Target, a bacterial tetrahydromethanopterin synthesis protein: MIHETVITTASSDGHPHVAPMGVRFEHGLAILAPFKPSKTLDNILETQAAVINFTTDVRIFAGCVTGAQRDWPTRAASRVGSVRLQQSLAHTELLLDHMTDDPQRPVLHMRCVHSEMHAPFGGFNRAQAAVVEGAILVSRLFMLPADKVDREMAYLQIAIDKTAGPDELAAWQWITAAVERFRATGTASESGKSSAPASSHAGTT

Starting binder, a nanobody numbered sequentially along its chain: QVQLQESGGGLVQAGGSLRLSCAASGNILDFDIMGWYRQAPGKEREFVAAINGDRETKYADSVKGRFTISRDNAKNTVYLQMNSLKPEDTAVYYCASLILGYWGQGTQVTVSS

Here is the predicted structure of the unmutated complex.
Amino acid sequence: MIHETVITTASSDGHPHVAPMGVRFEHGLAILAPFKPSKTLDNILETQAAVINFTTDVRIFAGCVTGAQRDWPTRAASRVGSVRLQQSLAHTELLLDHMTDDPQRPVLHMRCVHSEMHAPFGGFNRAQAAVVEGAILVSRLFMLPADKVDREMAYLQIAIDKTAGPDELAAWQWITAAVERFRATGTASESGKSSAPASSHAGTT
Amino acid sequence: QVQLQESGGGLVQAGGSLRLSCAASGNILDFDIMGWYRQAPGKEREFVAAINGDRETKYADSVKGRFTISRDNAKNTVYLQMNSLKPEDTAVYYCASLILGYWGQGTQVTVSS
């Protein structure tokens, strides 16, 4: 079973990094498999430490994948030389046990050395799941047909419309804006004109 | 306000190689879809290659096996290694940040027969 979590790390200089990442658990170890190159990987190799953050704040997932917000508040972990999210439901502090290296996707086996619960899980919310799926679509837009993306987004929109609160709506807006910017950028190359596109402006409308 | 700066273009003989670089002014390579596009005179701009934060890649059929997209997050730079170059590869090559929607100014590649 893969858990959709937020991994936090810090450089040896103490600079935090926030990365949504799937985690699995096997025989008392947390298993992380970041693709190279990865700031999460670099930080773990430098410090031997990471933190798993369990959260339903899907703005972190959407903000990181879209670039809308990538800096999230952190604080020092209690047992390891790393950071945790300032707010989460629970966190688990990790130390590197061993790594199976690979040219593209090393596998990090991490010991769980400390865990804390901060707040209860309030139950499943379909809009939260929809934002996570939408974030995955955003990362793969260049690999997918536009009509497939449209069908998936339309299905996910049902969950947003029925169950989203303010945070899920904000996250969803970042996802929909990213899909729109990706298409605008892609279609500019198909205009049939010999002129270069205007550089200088982020898409604002 | 991400700026993209291409370099490494120039004149090369057919069968030769070039490596294009795209330096980004912001830390974007771990989340954005970075792409290379090209435009020959009198033609539409066309897709060449793309890479995402998870190192998933896509190539246009015309460049598969000859071109390789890669990135160096420490240098905040995307590369296009172009091998076995042909005269039809002659174009202005553009780097793009596809999620944020930024373009570079382009770099000229000319392949002589």

The site combines helices and loops. On the target, Val65, Thr66 and Arg70 meet the binder's CDR1; Phe35, Arg140 and Phe142 meet CDR2; and Val138, Arg181 and Phe182 meet CDR3. Every structure and every change in binding described here is computed, not measured. The best design so far, initially the starting binder, is called the incumbent.

The modeled complex suggests that the first mutant, N52S/D54Y/R55H/I99Q, binds far more loosely than the incumbent. The binder's Asn52, Arg55 and Ile99 originally hydrogen-bond to the target's backbone, and Asp54 rests on target Phe35. The mutant has no reliable pose, so no single substitution can be blamed.

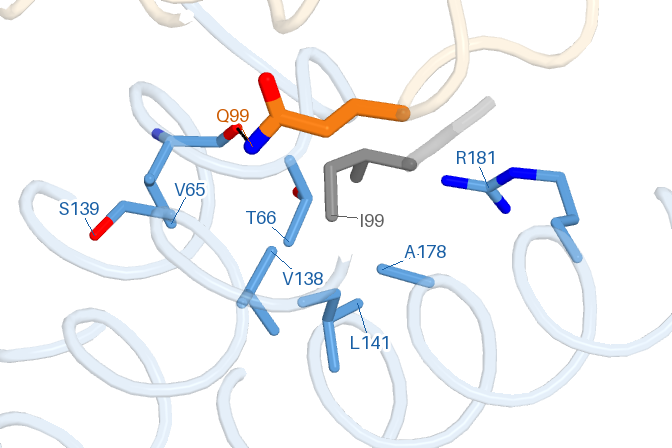
I99Q near target Thr66, Val138 and Arg181, with the old side chain gray, the new one orange and target residues blue. Dashes in these pictures mark polar contacts in a single prediction; the text goes by what most predictions agree on, which may be fewer bonds.

Per the model, K58G moves binding upward. Lys58 in CDR2 packs against target Phe142 and hydrogen-bonds to its backbone, whereas glycine only grazes it. Lost contacts do not explain a gain, though removing the long side chain may let the binder settle better, since the pose shifts. This mutant becomes the incumbent.

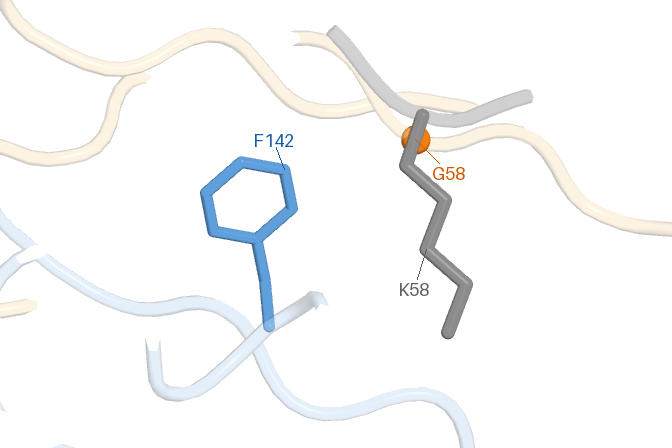
K58G beside target Phe142.

Predicted binding after G53Y is reduced. Gly53 in CDR2 has no steady contact, while tyrosine packs on target Val65 and Ser139. The binder moves, and its Leu98 trades packing on target Thr185 for a backbone hydrogen bond. The added contacts may not repay this rearrangement, and the substitution is set aside.

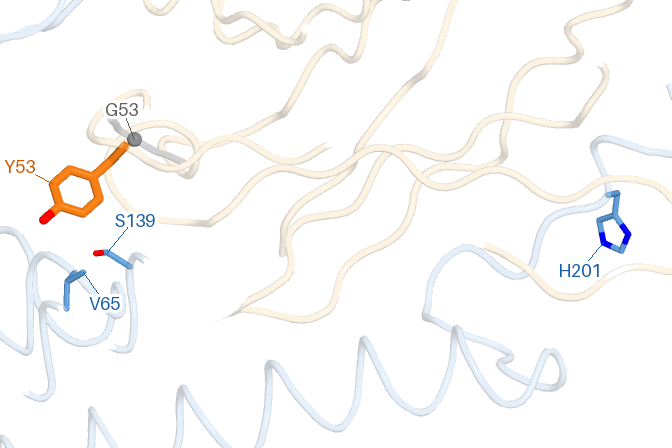
G53Y with target Val65 and Ser139.

The L29N mutant is predicted to perform better than the incumbent. Leu29 in CDR1 has no lasting partner, but asparagine hydrogen-bonds to the backbone of target Val65 and packs on Gly67 and Arg70. An amide plausibly suits the exposed backbone at this helix end as a hydrocarbon cannot. In the shifted pose, binder Ile28 gains a backbone hydrogen bond to target Arg70, and binder Asp30 moves its salt bridge from Arg70 to target Lys39. The substitution is kept.

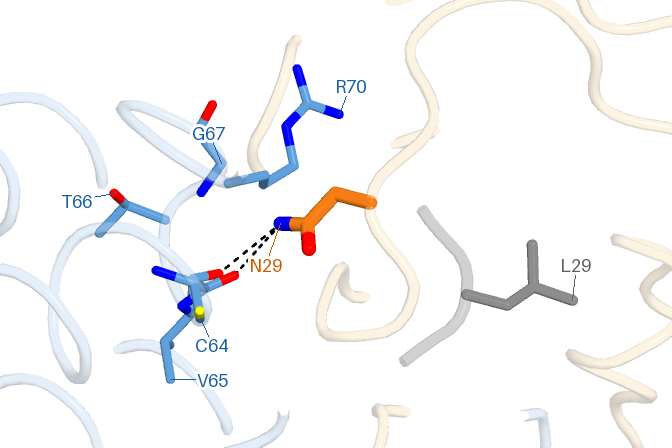
L29N with target Val65, Gly67 and Arg70, the old binder laid onto the new pose.

The I33P/G53Y/D54E/E56D mutant is expected to associate more readily than the incumbent. In CDR1, Pro33 keeps isoleucine's contacts with target Ser139 and Phe142 but gives up Leu141 and Phe182. In CDR2, Tyr53 now packs on target Phe35. The longer Glu54 stays on Phe35 and also reaches target Arg140, while Asp56 retains the salt bridge to that arginine. Framework Phe47 joins in on target Phe142. Pairing acids with the arginine may help, but the credit cannot be divided. All four substitutions are carried forward, including a tyrosine that was unfavorable alone in an earlier background.

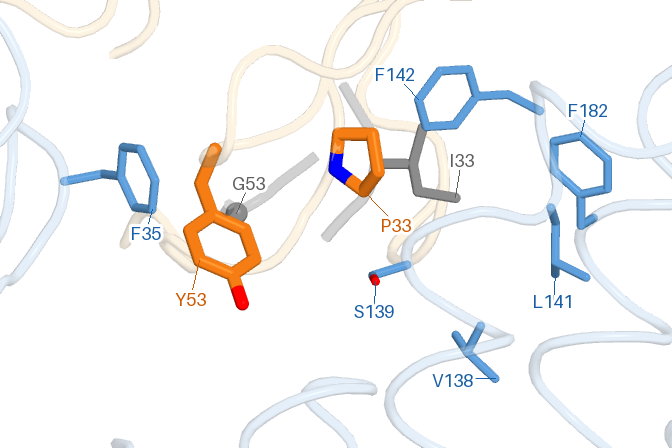
I33P and G53Y with target Phe35, Ser139 and Phe142.

What N27S/I28T/F31Y/Y53F does to modeled binding is weaken it greatly. Binder residues 27 and 28 keep their backbone bonds to target Arg70, Phe53 stays on target Phe35, and Tyr31 adds a hydrogen bond to the backbone of target Pro20. Yet the pose changes, and the binder's Pro33, Phe47 and Arg55 lose their respective holds on target Ser139, Phe142 and Lys36. Locally conservative substitutions can apparently cost contacts elsewhere.

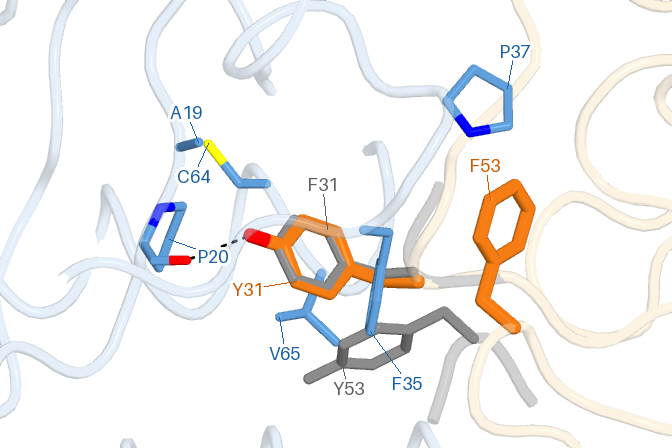
F31Y and Y53F with target Pro20, Phe35 and Val65.

The modeled complex suggests that I28L loosens binding. The backbone bond from this CDR1 position to target Arg70 disappears, and binder Glu54 loses its salt bridge to target Arg140 as the pose shifts. Isoleucine's branching near the main chain may help shape the loop in a way leucine's does not.

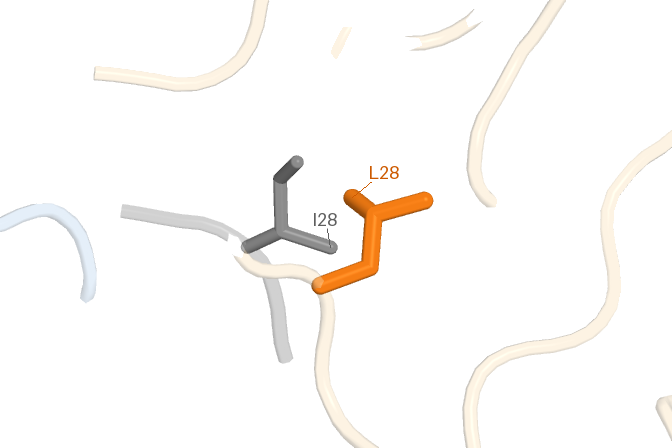
I28L, with no target residue close enough to be drawn.

Per the model, D30Y sends binding sharply downward. Asp30 in CDR1 hydrogen-bonds to the backbone of target Lys39, whereas tyrosine bonds to that of target Pro20. The larger side chain seems to displace the binder, which loses its Pro33 contact with target Ser139 and its Phe47 contact with target Phe142.

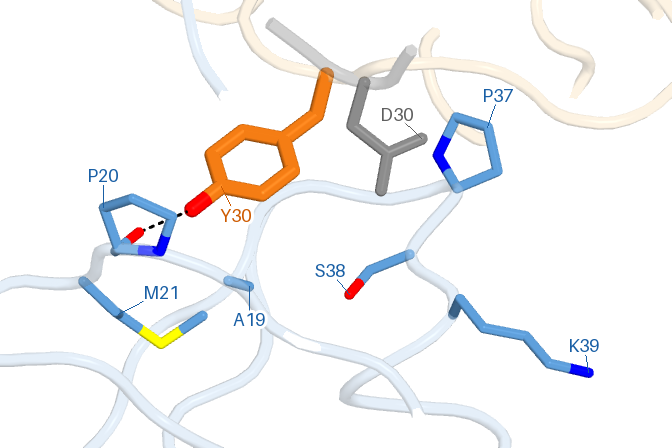
D30Y with target Pro20 and Lys39.

Binding after N52H is much reduced in the prediction. Histidine packs on target Phe142 just as the binder's asparagine does, but the pose moves, and nearby CDR2 residues Glu54 and Arg55 lose their bonds to target Arg140 and Lys36. The ring may fit poorly where the smaller amide sits comfortably.

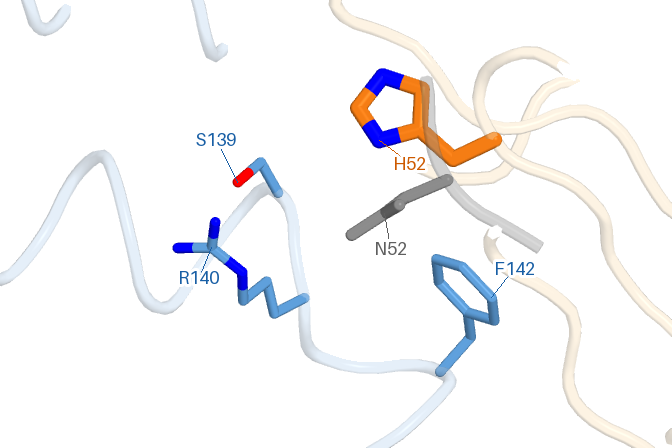
N52H with target Ser139, Arg140 and Phe142.

The F31I/N52V/Y53S/I99V mutant is predicted to perform far worse than the incumbent. It replaces the binder's aromatic rings on target Val65 and Phe35, changes the residue on target Phe142, and shortens the one on target Thr66 and Val138. Diminished packing is a plausible cause, but no dependable pose emerges to confirm it.

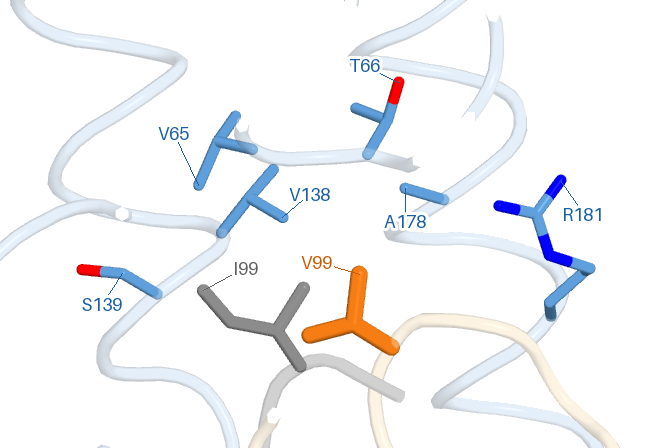
I99V with target Thr66, Val138 and Arg181.

The Y53W mutant is expected to associate about as readily as the incumbent. The binder's tyrosine lies on target Phe35, while tryptophan packs on target Ser139 instead. One contact appears to substitute for the other, and with no clear gain the tyrosine stays.

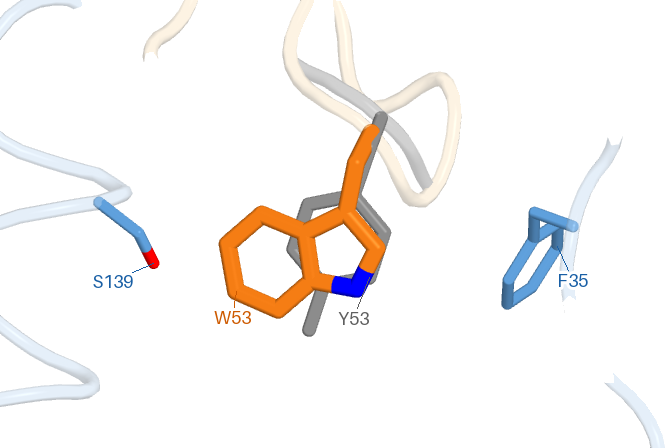
Y53W with target Phe35 and Ser139.

What I28V/N52S/I99L/G101E does to computed binding is weaken it severely. The binder's Val28 and Ser52 preserve the old contacts. In CDR3, Glu101 reaches the target where glycine did not, with a salt bridge to Lys193 and a hydrogen bond to Thr185. Binder Leu99, however, keeps only target Val138, losing Thr66 and the backbone bond to Arg181. The new polar contacts evidently fail to compensate, although no one substitution is isolated.

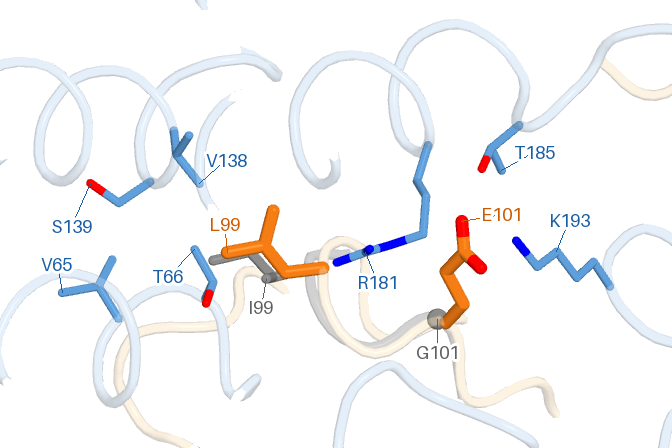
I99L and G101E with target Val138, Arg181, Thr185 and Lys193.

The modeled complex suggests that L98T loosens binding greatly. Leu98 in CDR3 packs against target Phe142 and Phe182, while threonine makes only a main-chain hydrogen bond with target Ala188. The binder shifts, and CDR1 loses its hydrogen bonds to target Arg70 and Val65. A short, polar side chain probably cannot fill the space beside the two rings.

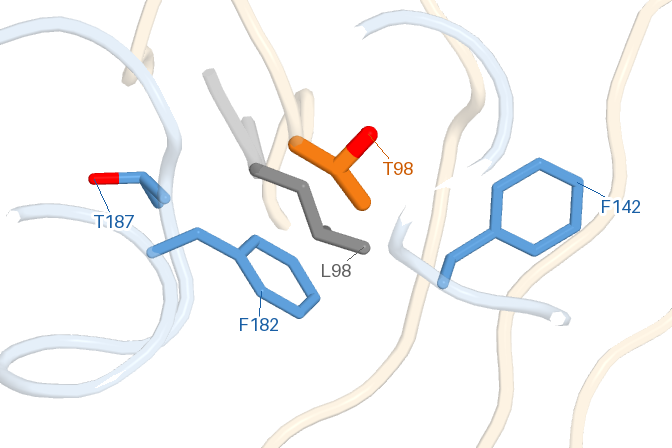
L98T with target Phe142 and Phe182.

Per the model, N27E moves binding neither up nor down to any clear degree. Both residues bond to target Arg70 through the binder's backbone, which may explain why the side chain matters little. The new acid forms no salt bridge, and Asn27 is retained.

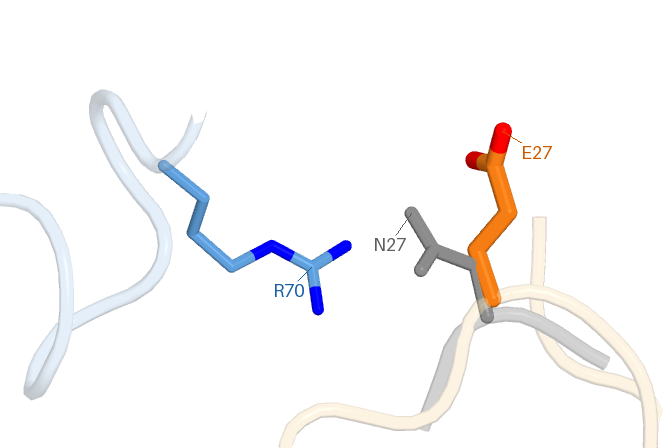
N27E beside target Arg70.

Predicted binding after N29P/I51F/E54T/L98W is greatly reduced, and the model cannot place the binder with confidence. Proline removes the binder amide that bonds to target Cys64 and Val65, and threonine removes a charge paired with target Arg140. Binder positions 51 and 98, both near target Phe142, grow bulkier. Any of these could contribute.

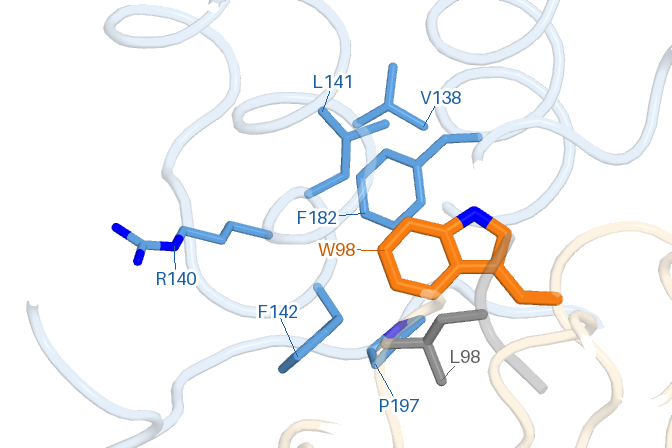
L98W with target Phe142 and Phe182.

The F31E mutant is predicted to perform far worse than the incumbent. Phe31 in CDR1 covers target Pro20, Cys64 and Val65, but glutamate touches only Val65. In the altered pose, binder Asn29 also loses its bond to Val65. A carboxylate is likely ill suited to this nonpolar patch.

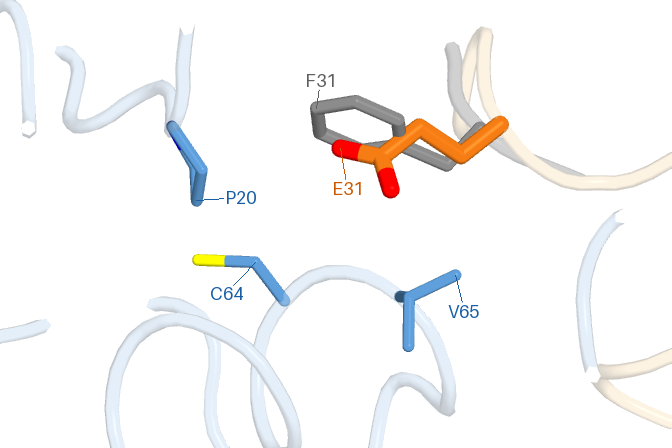
F31E with target Pro20, Cys64 and Val65.

The L100I mutant is expected to associate less readily than the incumbent. Either CDR3 residue packs on target Gly67, yet binder Pro33 loses target Ser139 and binder Asp56 loses its salt bridge to target Arg140. The local contact does not explain these distant losses, and leucine stays.

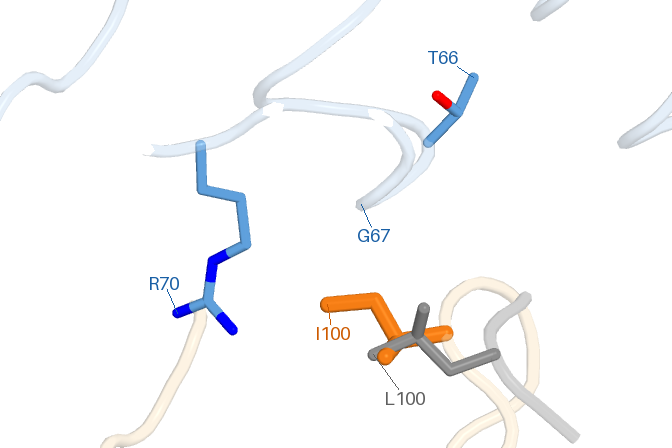
L100I with target Thr66, Gly67 and Arg70.

The best design overall carries L29N/I33P/G53Y/D54E/E56D/K58G. It is predicted to bind far better than the starting nanobody, with a confidently modeled interface.

Final binder: QVQLQESGGGLVQAGGSLRLSCAASGNINDFDPMGWYRQAPGKEREFVAAINYERDTGYADSVKGRFTISRDNAKNTVYLQMNSLKPEDTAVYYCASLILGYWGQGTQVTVSS

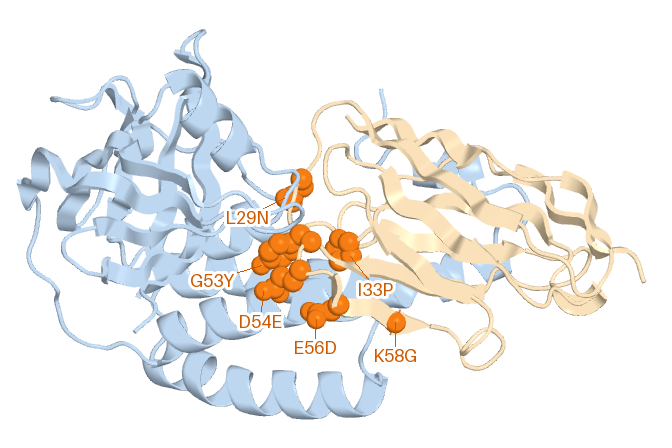
The whole final complex, with the target pale blue, the binder pale orange and side chains that differ from the start as orange spheres.

Against this target, the predictions favor nonpolar packing framed by well-placed polar groups. The binder's Phe31 covers target Pro20, Cys64 and Val65, its Leu98 meets target Phe142 and Phe182, and its Ile99 lies on target Thr66 and Val138. Around these, the favored design has an amide at binder position 29 for the target backbone at Cys64 and Val65, acids at 54 and 56 for target Arg140, and Arg55 for the backbone of target Lys36. Pro33 and Asn52 sit against target Phe142, and glycine is preferred to lysine at 58. In this setting, position 53 accepts tyrosine or tryptophan, and position 27 accepts asparagine or glutamate.

The predictions disfavor an acid at binder position 31, a small polar residue at 98, and the rings tried at 30 and 52. They also disfavor exchanging leucine and isoleucine at 28 or 100. A new contact at the substituted position is a poor guide by itself, because several mutants that gain one also lose established contacts elsewhere and are predicted to bind more weakly.